# Editing a minibinder against a PaaI family thioesterase

The target was a bacterial thioesterase of the PaaI family. The site lay across its β-strands and adjoining loops, where hydrophobic side chains mixed with polar and charged ones.

Target sequence: MDKQALQAHFEQVLADAEPEFGKFFLARFYGLDIEYVGERCRVTLPIREHTLNPVGKLHGGVLATALDVSMGHLIHHVTGQGGSTVEMKIQYLRPADSGRIVCEACFLKQGRSLAFMESRATNEDGKLIAVATATWAMPKPQG

Starting minibinder, 67 residues: SLGDLSDEQIERILAFERKAIRAFADGKSSVDGLTFTGADESDDLETRIEKWFEFRRKLDAKLAELQ

Predicted structure:
């Protein structure tokens, strides 16, 4: 993406972003598409020039953001509230430099105060790019 | 990475990891030779987190052995 196009994208994101699930700055700036399919949250991350690391591959931190967002949005979808990441481990299995990455989150077990979750990131060929496992502090029930 | 593992080997390692995490979350104390203190719903949050980190360390050591 040239700098003029990136500037226009940044200005559009500033105009449209809201401090809300699905609408926050990082989701819009990275172009995340967030949807819920059955009991899963699916986050689609398009690979763009501003999401690449200095060697021209999808930035591991950007991918980590998409994985974390998929798990947090699943918690919000099922509870109506936000959880907090306690620990996330990511196995980076393949590089990616183009196309879209789909991160699909599920619960391995939803406990009372901790949830145990997985999110699997796949490329357009169905190959596994990365897998995150995480524990999340669950939101307290609204009183 | 030790990144000459086949896709099949990678999926076996990930399947074991999922199995172990589910066993911990279910309150079990072992899975396939790995032993640990499982989750307990009667514990307060701090204790649950401490048990998770102890389990995670043991699991990660086991996963390294499998590679």
């Amino acid at each position: 993406m040239d700098k003029q196009a990136l500037q226009a994208h940044f200005e559009q994101v500033l105009a449209d972003a809201e401090p809300e699930f699905g609408k926050f700055f990082l989701a819009r700036f990275y172009g995340l598409d967030i949807e819920y399919v059955g009991e899963r949250c699916r986050v689609t991350l398009p690979i763009r020039e501003h999401t690449l690391n200095p060697v021209g591959k999808l930035h591991g931190g950007v991918l980590a953001t998409a994985l974390d967002v998929s798990m947090g949005h699943l918690i919000h979808h099922v509870t109506g509230q936000g959880g907090s990441t306690v620990e996330m481990k990511i196995q980076y299995l393949r590089p990616a430099d183009s196309g879209r990455i789909v991160c699909e989150a599920c619960f391995l077990k939803q406990g009372r105060s901790l949830a145990f979750m997985e999110s699997r990131a796949t490329n357009e060929d169905g190959k596994l790019i990365a897998v995150a496992t995480a524990t999340w502090a669950m939101p307290k029930p609204q009183g | 990475s030790l990144g000459d593992l086949s896709d099949e080997q990678i999926e076996r390692i990930l399947a074991f990891e999922r199995k172990a995490i589910r066993a911990f979350a279910d309150g079990k104390s072992s899975v396939d030779g790995l032993t640990f203190t499982g989750a307990d719903e009667s514990d307060d949050l701090e204790t649950r987190i401490e048990k998770w980190f102890e389990f995670r360390r043991k699991l990660d050591a086991k996963l390294a052995e499998l590679q």

All structures and outcomes here were predicted by a model, and none was measured experimentally.

The binder's first helix placed Leu14, Ile21 and Phe24 against a target surface that included Val131, Leu108 and Phe116. Its second helix brought Ile49, Trp52 and Phe53 to the region of target Val86, Glu87, Leu114 and Thr135. Each trial edited the working design, meaning the best so far, and was compared with it. Only improvements were carried forward.

## Trial 1: Gly3Ala

The Gly3Ala edit was predicted to boost affinity greatly. Glycine, in the binder's N-terminal loop, had made no lasting contact, whereas alanine rested against target Leu93. Binder Trp52 also gained a hydrogen bond to target Thr135. The added methyl group probably covered hydrophobic surface and may have steadied the loop. Ala3 joined the working design.

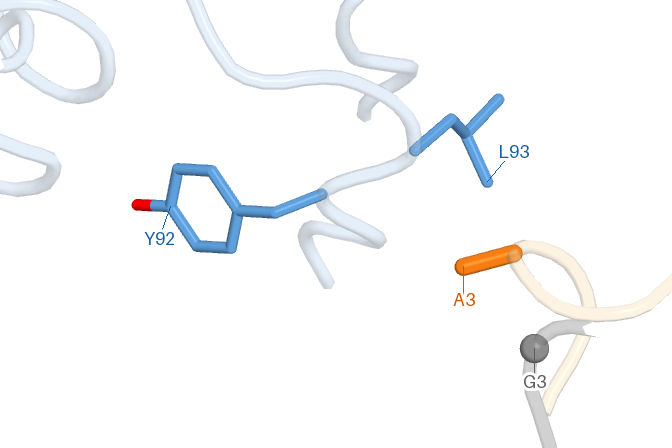
Gly3Ala beside target Tyr92 and Leu93, with the old residue in gray, the new in orange and the target's in blue. Here and below, any dashes link polar atoms that lie close in one sampled model; the text counts only contacts that most of the models share.

## Trial 2: Glu11Tyr, Arg18Val and Arg48Phe

Relative to the working design, Glu11Tyr, Arg18Val and Arg48Phe together made a poorer predicted binder. On the first helix, Tyr11 touched target Leu128 and Val18 still met Leu108, but the salt bridges to target Arg120 and Glu118 were gone. On the second, Phe48 traded a hydrogen bond to target Ser113 for packing against Leu114, Phe116 and Thr135. The extra packing apparently did not repay the polar losses, though no single edit could be blamed.

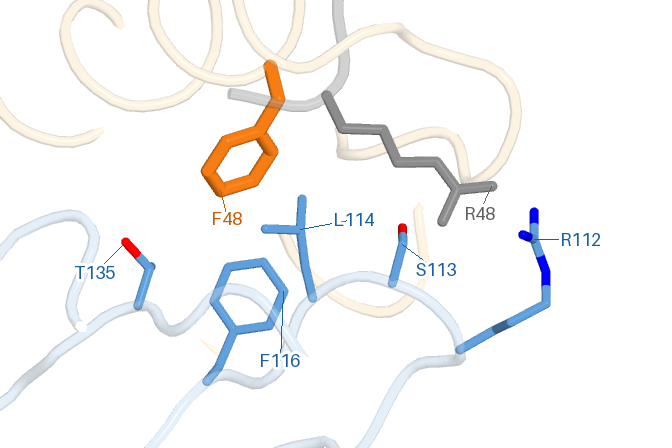
Arg48Phe among target Arg112, Ser113, Leu114, Phe116 and Thr135.

## Trial 3: Glu17Arg

Within the binder's first helix, Glu17Arg decreased predicted affinity. Arginine kept the contact with target Thr133 and added a hydrogen bond to Gln91, while binder Trp52 lost its bond to target Thr135. Placing a positive charge near target Lys89 may have outweighed the gain.

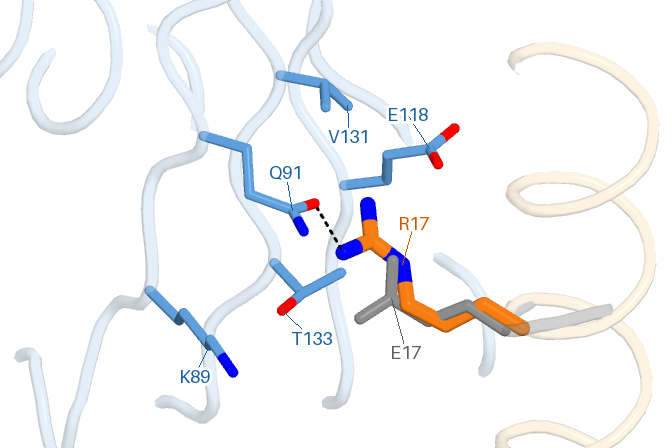
Glu17Arg with target Lys89, Gln91 and Thr133.

## Trial 4: Asp26Asn

The Asp26Asn variant roughly matched the working design in computed affinity and was not kept. At this first-helix position, a salt bridge to target Lys109 became a hydrogen bond, suggesting that a neutral amide could serve the lysine about as well as an acid.

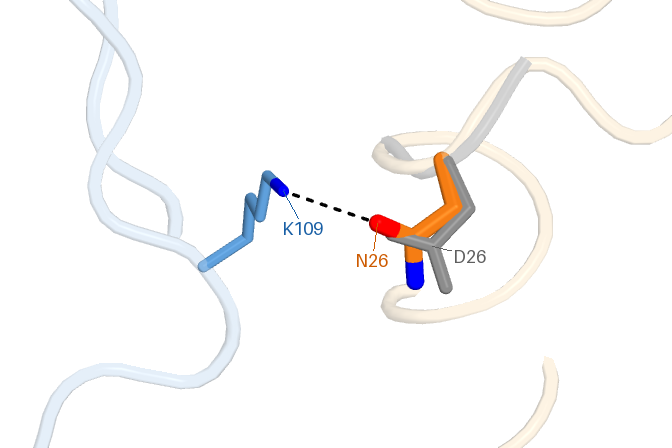
Asp26Asn next to target Lys109.

## Trial 5: Thr47Val

There was reason to expect that Thr47Val made binding neither stronger nor weaker. Neither residue engaged the target steadily from this spot on the second helix, so swapping a hydroxyl for a methyl probably mattered little to the interface. Thr47 stayed.

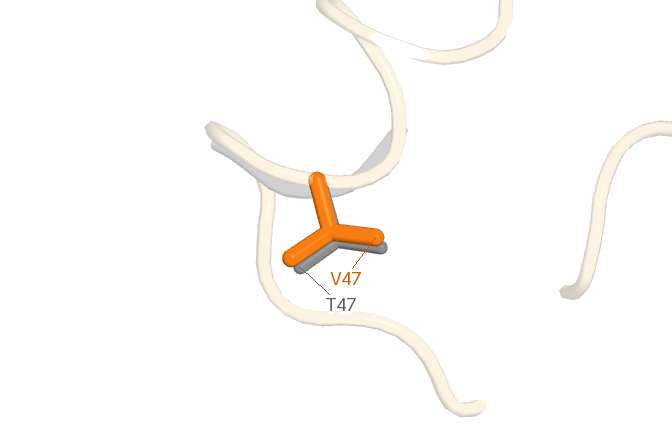
Thr47Val, with no target residue close enough to draw.

## Trial 6: Ala3Trp

The Ala3Trp edit was predicted to compromise affinity severely. Tryptophan still lay against target Leu93, but binder Leu45 and Ile49 lost touch with target Leu114, and binder Trp52 lost its bond to target Thr135. Taken with glycine and alanine, this suggested that the loop position suited a small side chain, and that a bulky ring shifted the binder.

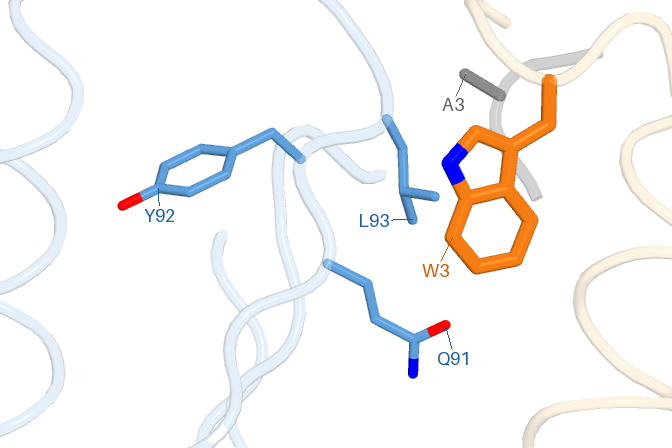
Ala3Trp beside target Gln91, Tyr92 and Leu93.

## Trial 7: Ile21Thr

Compared with the working design, Ile21Thr made a far poorer binder in the model. Isoleucine had reached from the first helix to target Leu108, Phe116 and Thr133, and threonine no longer reached Thr133. Binder Ile49 also parted from target Leu114. A shorter, polar side chain probably left this largely hydrophobic patch underfilled.

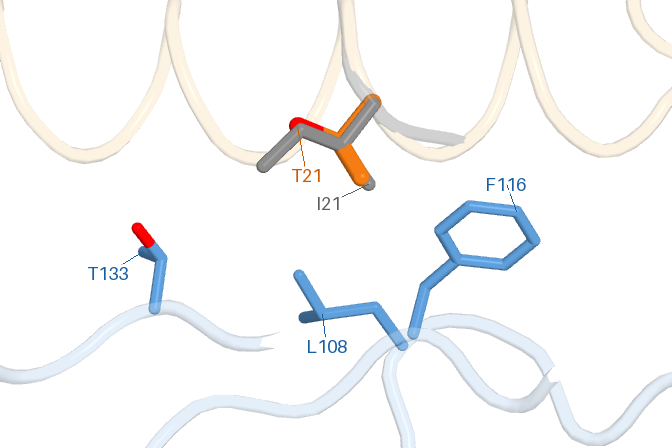
Ile21Thr among target Leu108, Phe116 and Thr133.

## Trial 8: Phe53Leu

In the second helix, Phe53Leu lowered the binder's modelled affinity. The phenyl ring had covered target Val86 and Glu87, whereas leucine only grazed Glu87. Hydrophobic character alone seemed insufficient without the ring's reach and breadth.

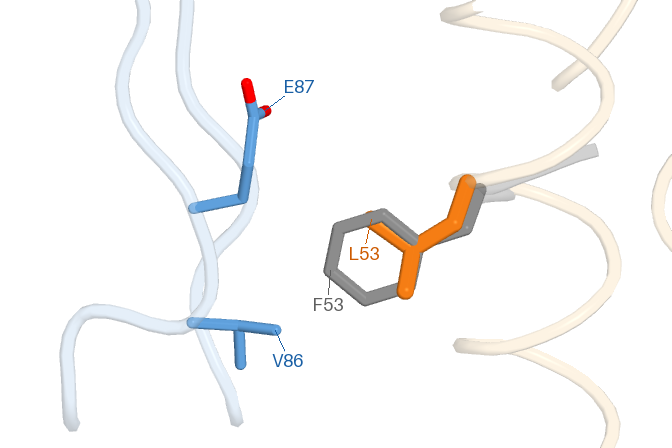
Phe53Leu opposite target Val86 and Glu87.

## Trial 9: Leu2Glu

For the Leu2Glu variant, predicted affinity fell far below that of the working design. Leucine had nestled against target Gln91 and Leu93. Glutamate found no stable partner, and neighboring binder Ala3 also let go of Leu93. A charged side chain that prefers water plausibly drew the N-terminal loop off this patch.

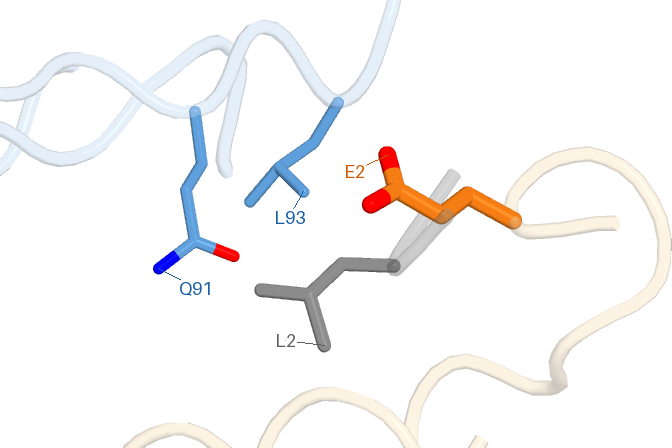
Leu2Glu near target Gln91 and Leu93.

## Trial 10: Ile21Val, Ala25Gln and Asp43Ile

Together, Ile21Val, Ala25Gln and Asp43Ile were expected to make binding much weaker. Binder Ile21 had met target Leu108, Phe116 and Thr133, binder Ala25 had sat against target Lys109 and Phe116, and Asp43, in the binder's connecting loop, had lacked a regular partner. The variant could not be placed reliably, so its contacts were unknown. Lost bulk at position 21 or crowding at 25 might have contributed.

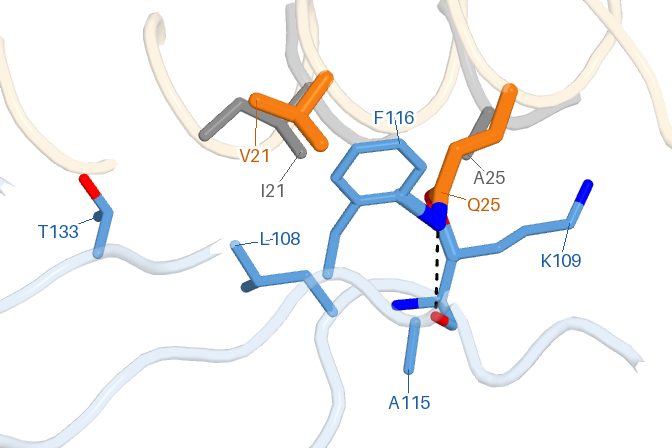
Ala25Gln and Ile21Val with target Leu108, Lys109, Phe116 and Thr133.

## Trial 11: Phe24Ile

The Phe24Ile edit sharply compromised computed affinity. Phenylalanine on the first helix had leaned on target Phe116, while isoleucine made no persistent contact. Hydrogen bonds from binder Glu41 and Trp52 to target Arg112 and Thr135, respectively, also disappeared. The shorter, branched side chain apparently could not replace the contact between aromatic rings.

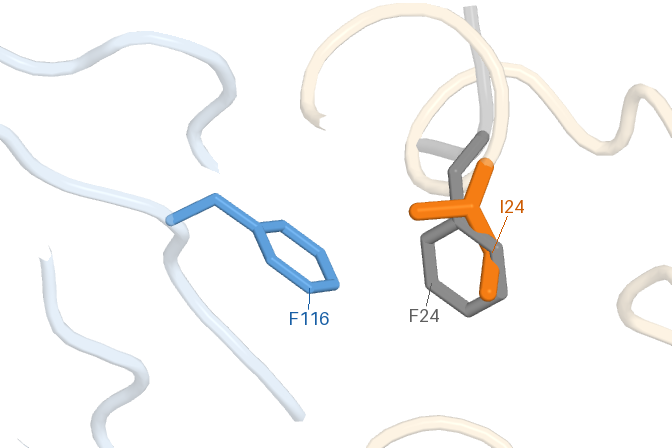
Phe24Ile beside target Phe116.

## Trial 12: Leu14Ile, Asp43Glu and Leu45Ile

Relative to the working design, Leu14Ile, Asp43Glu and Leu45Ile made a much poorer predicted binder. Ile14 still touched target Val131, Glu43 remained unengaged, and Ile45 met target Ser113 as well as Leu114. However, binder Arg18 stopped packing against target Glu118, as did binder Ile49 against target Leu114. Branching closer to the backbone may have disturbed how the helices sat, but the edits' effects could not be separated.

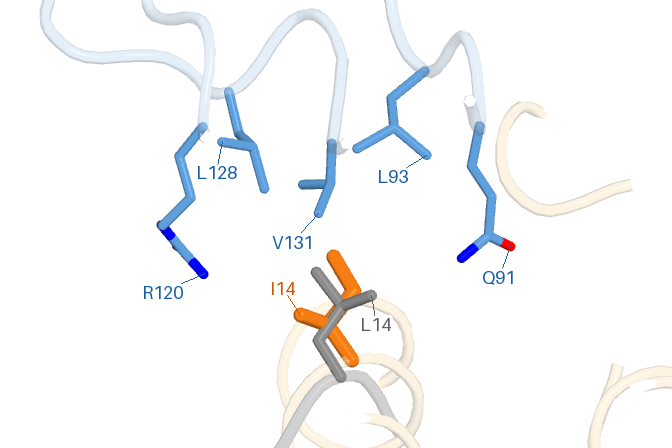
Leu14Ile with target Leu93, Arg120, Leu128 and Val131.

## Trial 13: Asp26Asn, Asp43Glu and Asp60Asn

Within the binder, Asp26Asn, Asp43Glu and Asp60Asn together increased predicted affinity. Asn26 and second-helix Asn60 formed hydrogen bonds in place of salt bridges to target Lys109 and Lys89, respectively, while Glu43 had no steady partner. Binder Glu17 gained a salt bridge to target Lys89 and a hydrogen bond to Gln91.

Neutralizing position 60 may have freed the lysine to pair with Glu17, although that edit was never tried alone. All three edits entered the working design.

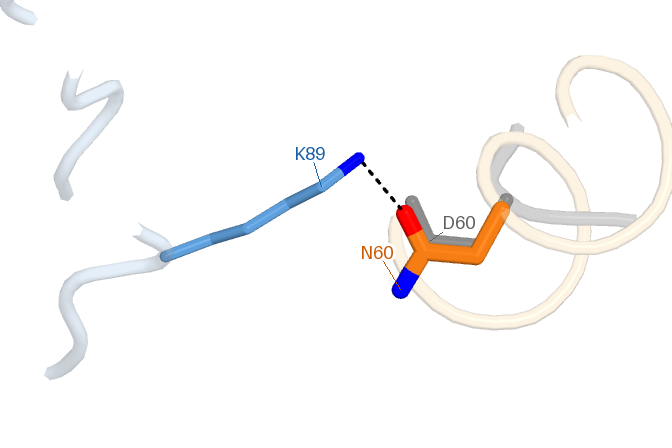
Asp60Asn next to target Lys89.

## Trial 14: Leu2Tyr

The Leu2Tyr variant was about level with the working design in modelled affinity. Tyrosine preserved the loop's packing against target Gln91 and Leu93 and added a hydrogen bond to Gln91. Meanwhile, binder Ala3 and Leu14 lost their respective contacts with target Leu93 and Val131. Gains and losses may have canceled, and Leu2 stayed.

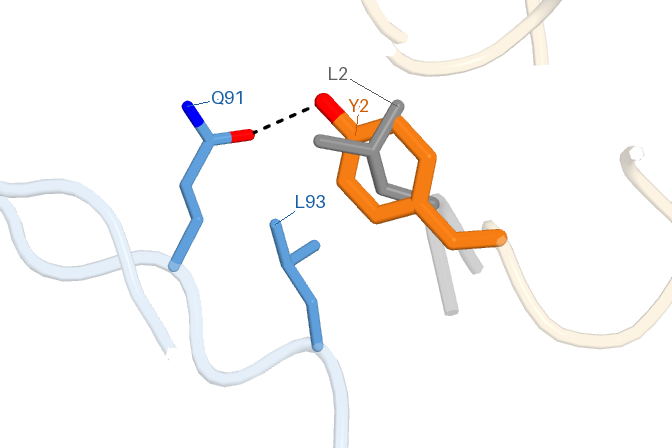
Leu2Tyr beside target Gln91 and Leu93.

## Trial 15: Glu17Tyr

There was reason to expect much weaker binding from Glu17Tyr. The edit removed the carboxylate that had paired with target Lys89 and Gln91, and the model gave no dependable placement for the variant. Since arginine had also fared worse here, the position seemed to prefer an acid.

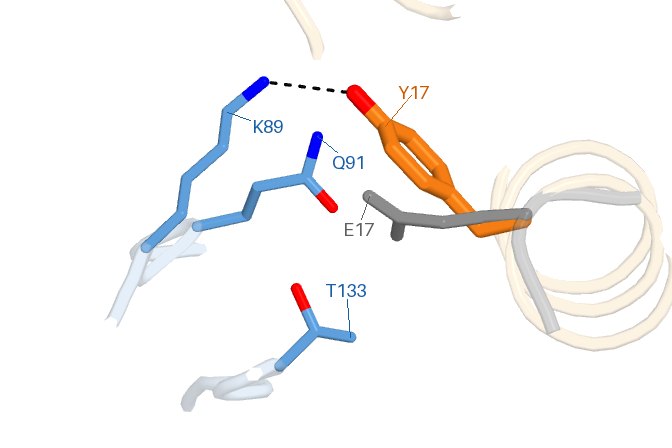
Glu17Tyr with target Lys89, Gln91 and Thr133.

## Trial 16: Glu41Ala

The Glu41Ala edit was predicted to compromise affinity. Glutamate in the connecting loop had formed a salt bridge with target Arg112, which alanine could not supply. Binder Trp52 also lost its packing against target Glu87 and its bond to Thr135. The charge pair probably helped to hold this part of the binder in place.

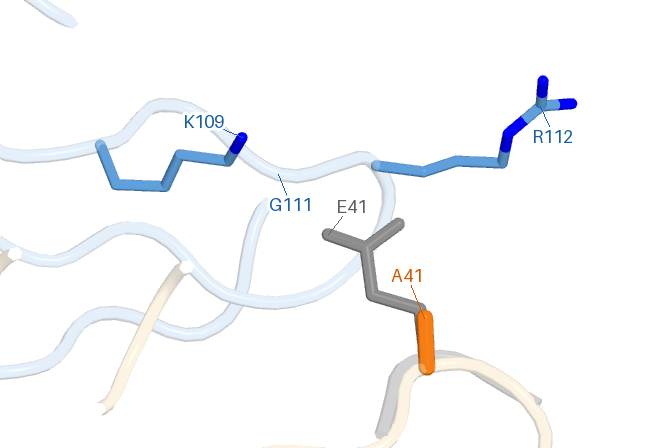
Glu41Ala near target Lys109, Gly111 and Arg112.

## Trial 17: Arg48Gln

Compared with the working design, Arg48Gln made a better predicted binder and was carried forward. Arginine had hydrogen-bonded to target Ser113 and lain against Leu114, while glutamine only brushed them. However, binder Glu41 gained a hydrogen bond to the backbone of target Arg112, and binder Leu45 settled against target Ser113. Glutamine's own contacts did not explain the gain, but a smaller, neutral residue may have let its neighbors fit better.

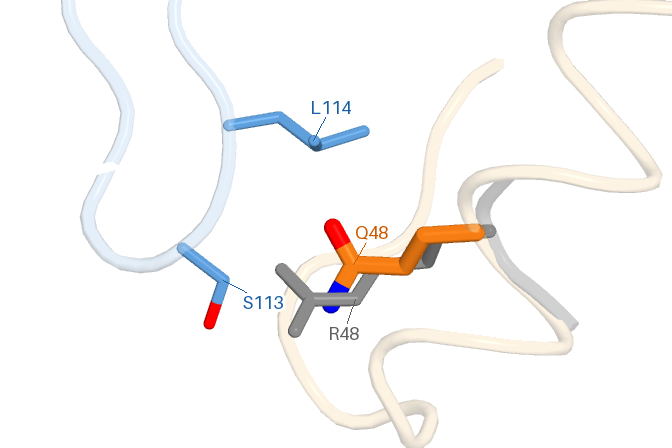
Arg48Gln beside target Ser113 and Leu114.

## Trial 18: Arg18Lys

In the first helix, Arg18Lys did not appreciably alter computed affinity. Lysine reproduced arginine's packing against target Leu108 and Glu118, its salt bridge to Glu118 and its closeness to the like-charged Arg120. Either long, positive side chain seemed adequate, and Arg18 remained.

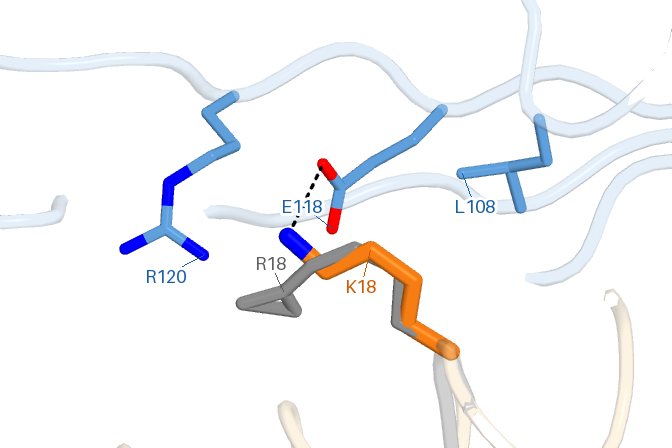
Arg18Lys among target Leu108, Glu118 and Arg120.

## Trial 19: Leu45Lys

The Leu45Lys variant had about the same predicted affinity as the working design and was not adopted. Like leucine, lysine lay against target Ser113 and Leu114 from the second helix. Its hydrocarbon stem probably supplied the packing while its charged tip stayed in water.

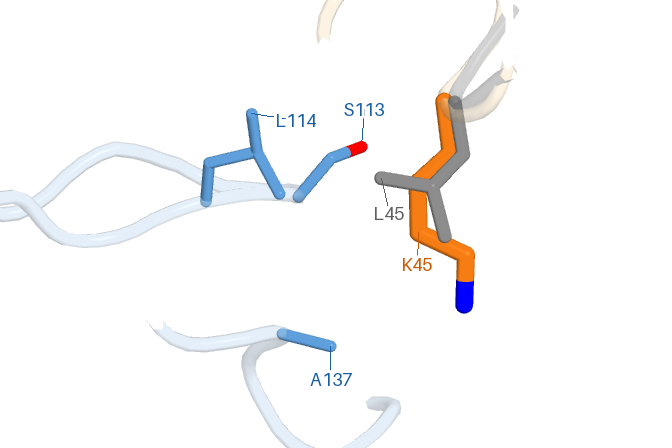
Leu45Lys with target Ser113, Leu114 and Ala137.

## The resulting design

The best design overall carried Gly3Ala, Asp26Asn, Asp43Glu, Arg48Gln and Asp60Asn. It was predicted to bind far better than the starting design, and its interface was modelled with confidence.

Final sequence: SLADLSDEQIERILAFERKAIRAFANGKSSVDGLTFTGADESEDLETQIEKWFEFRRKLNAKLAELQ

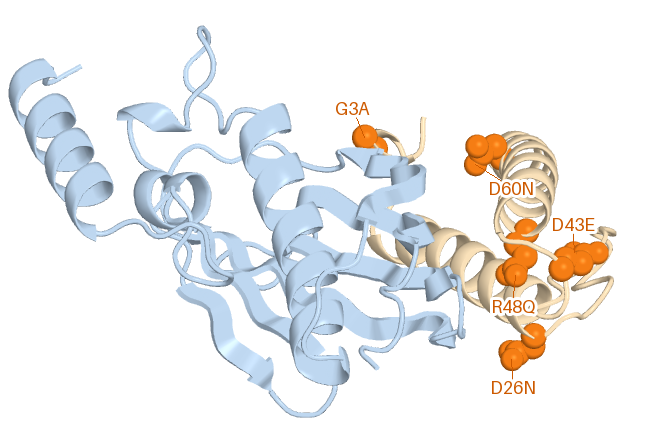
The whole final complex, with the target in pale blue, the binder in pale orange and side chains that differ from the start as orange spheres.

## What this target wants from a binder

The predictions favored a well-filled hydrophobic center, with binder Ile21 against target Leu108, Phe116 and Thr133, an aromatic ring at binder position 24 against Phe116, and another at 53 over target Val86 and Glu87. Binder Ile49 and Trp52 were never edited, but their respective contacts with target Leu114 and Thr135 often vanished in poorer variants. Near target Leu93, the model preferred leucine or tyrosine at binder position 2 and a small alanine at 3.

Around that center, the predictions favored acids at binder positions 17 and 41, facing target Lys89 and Arg112, and accepted arginine or lysine at 18, facing target Glu118. Glutamine was preferred to arginine at binder position 48. Asparagines at 26 and 60 suited the target's lysines as part of a combined edit, and binder positions 45 and 47 tolerated lysine and valine, respectively.

The changes to avoid, by these predictions, were a bulky ring at binder position 3, an acid at 2, a small polar residue at 21, loss of the rings at 24 and 53, and loss of the acids at 17 and 41.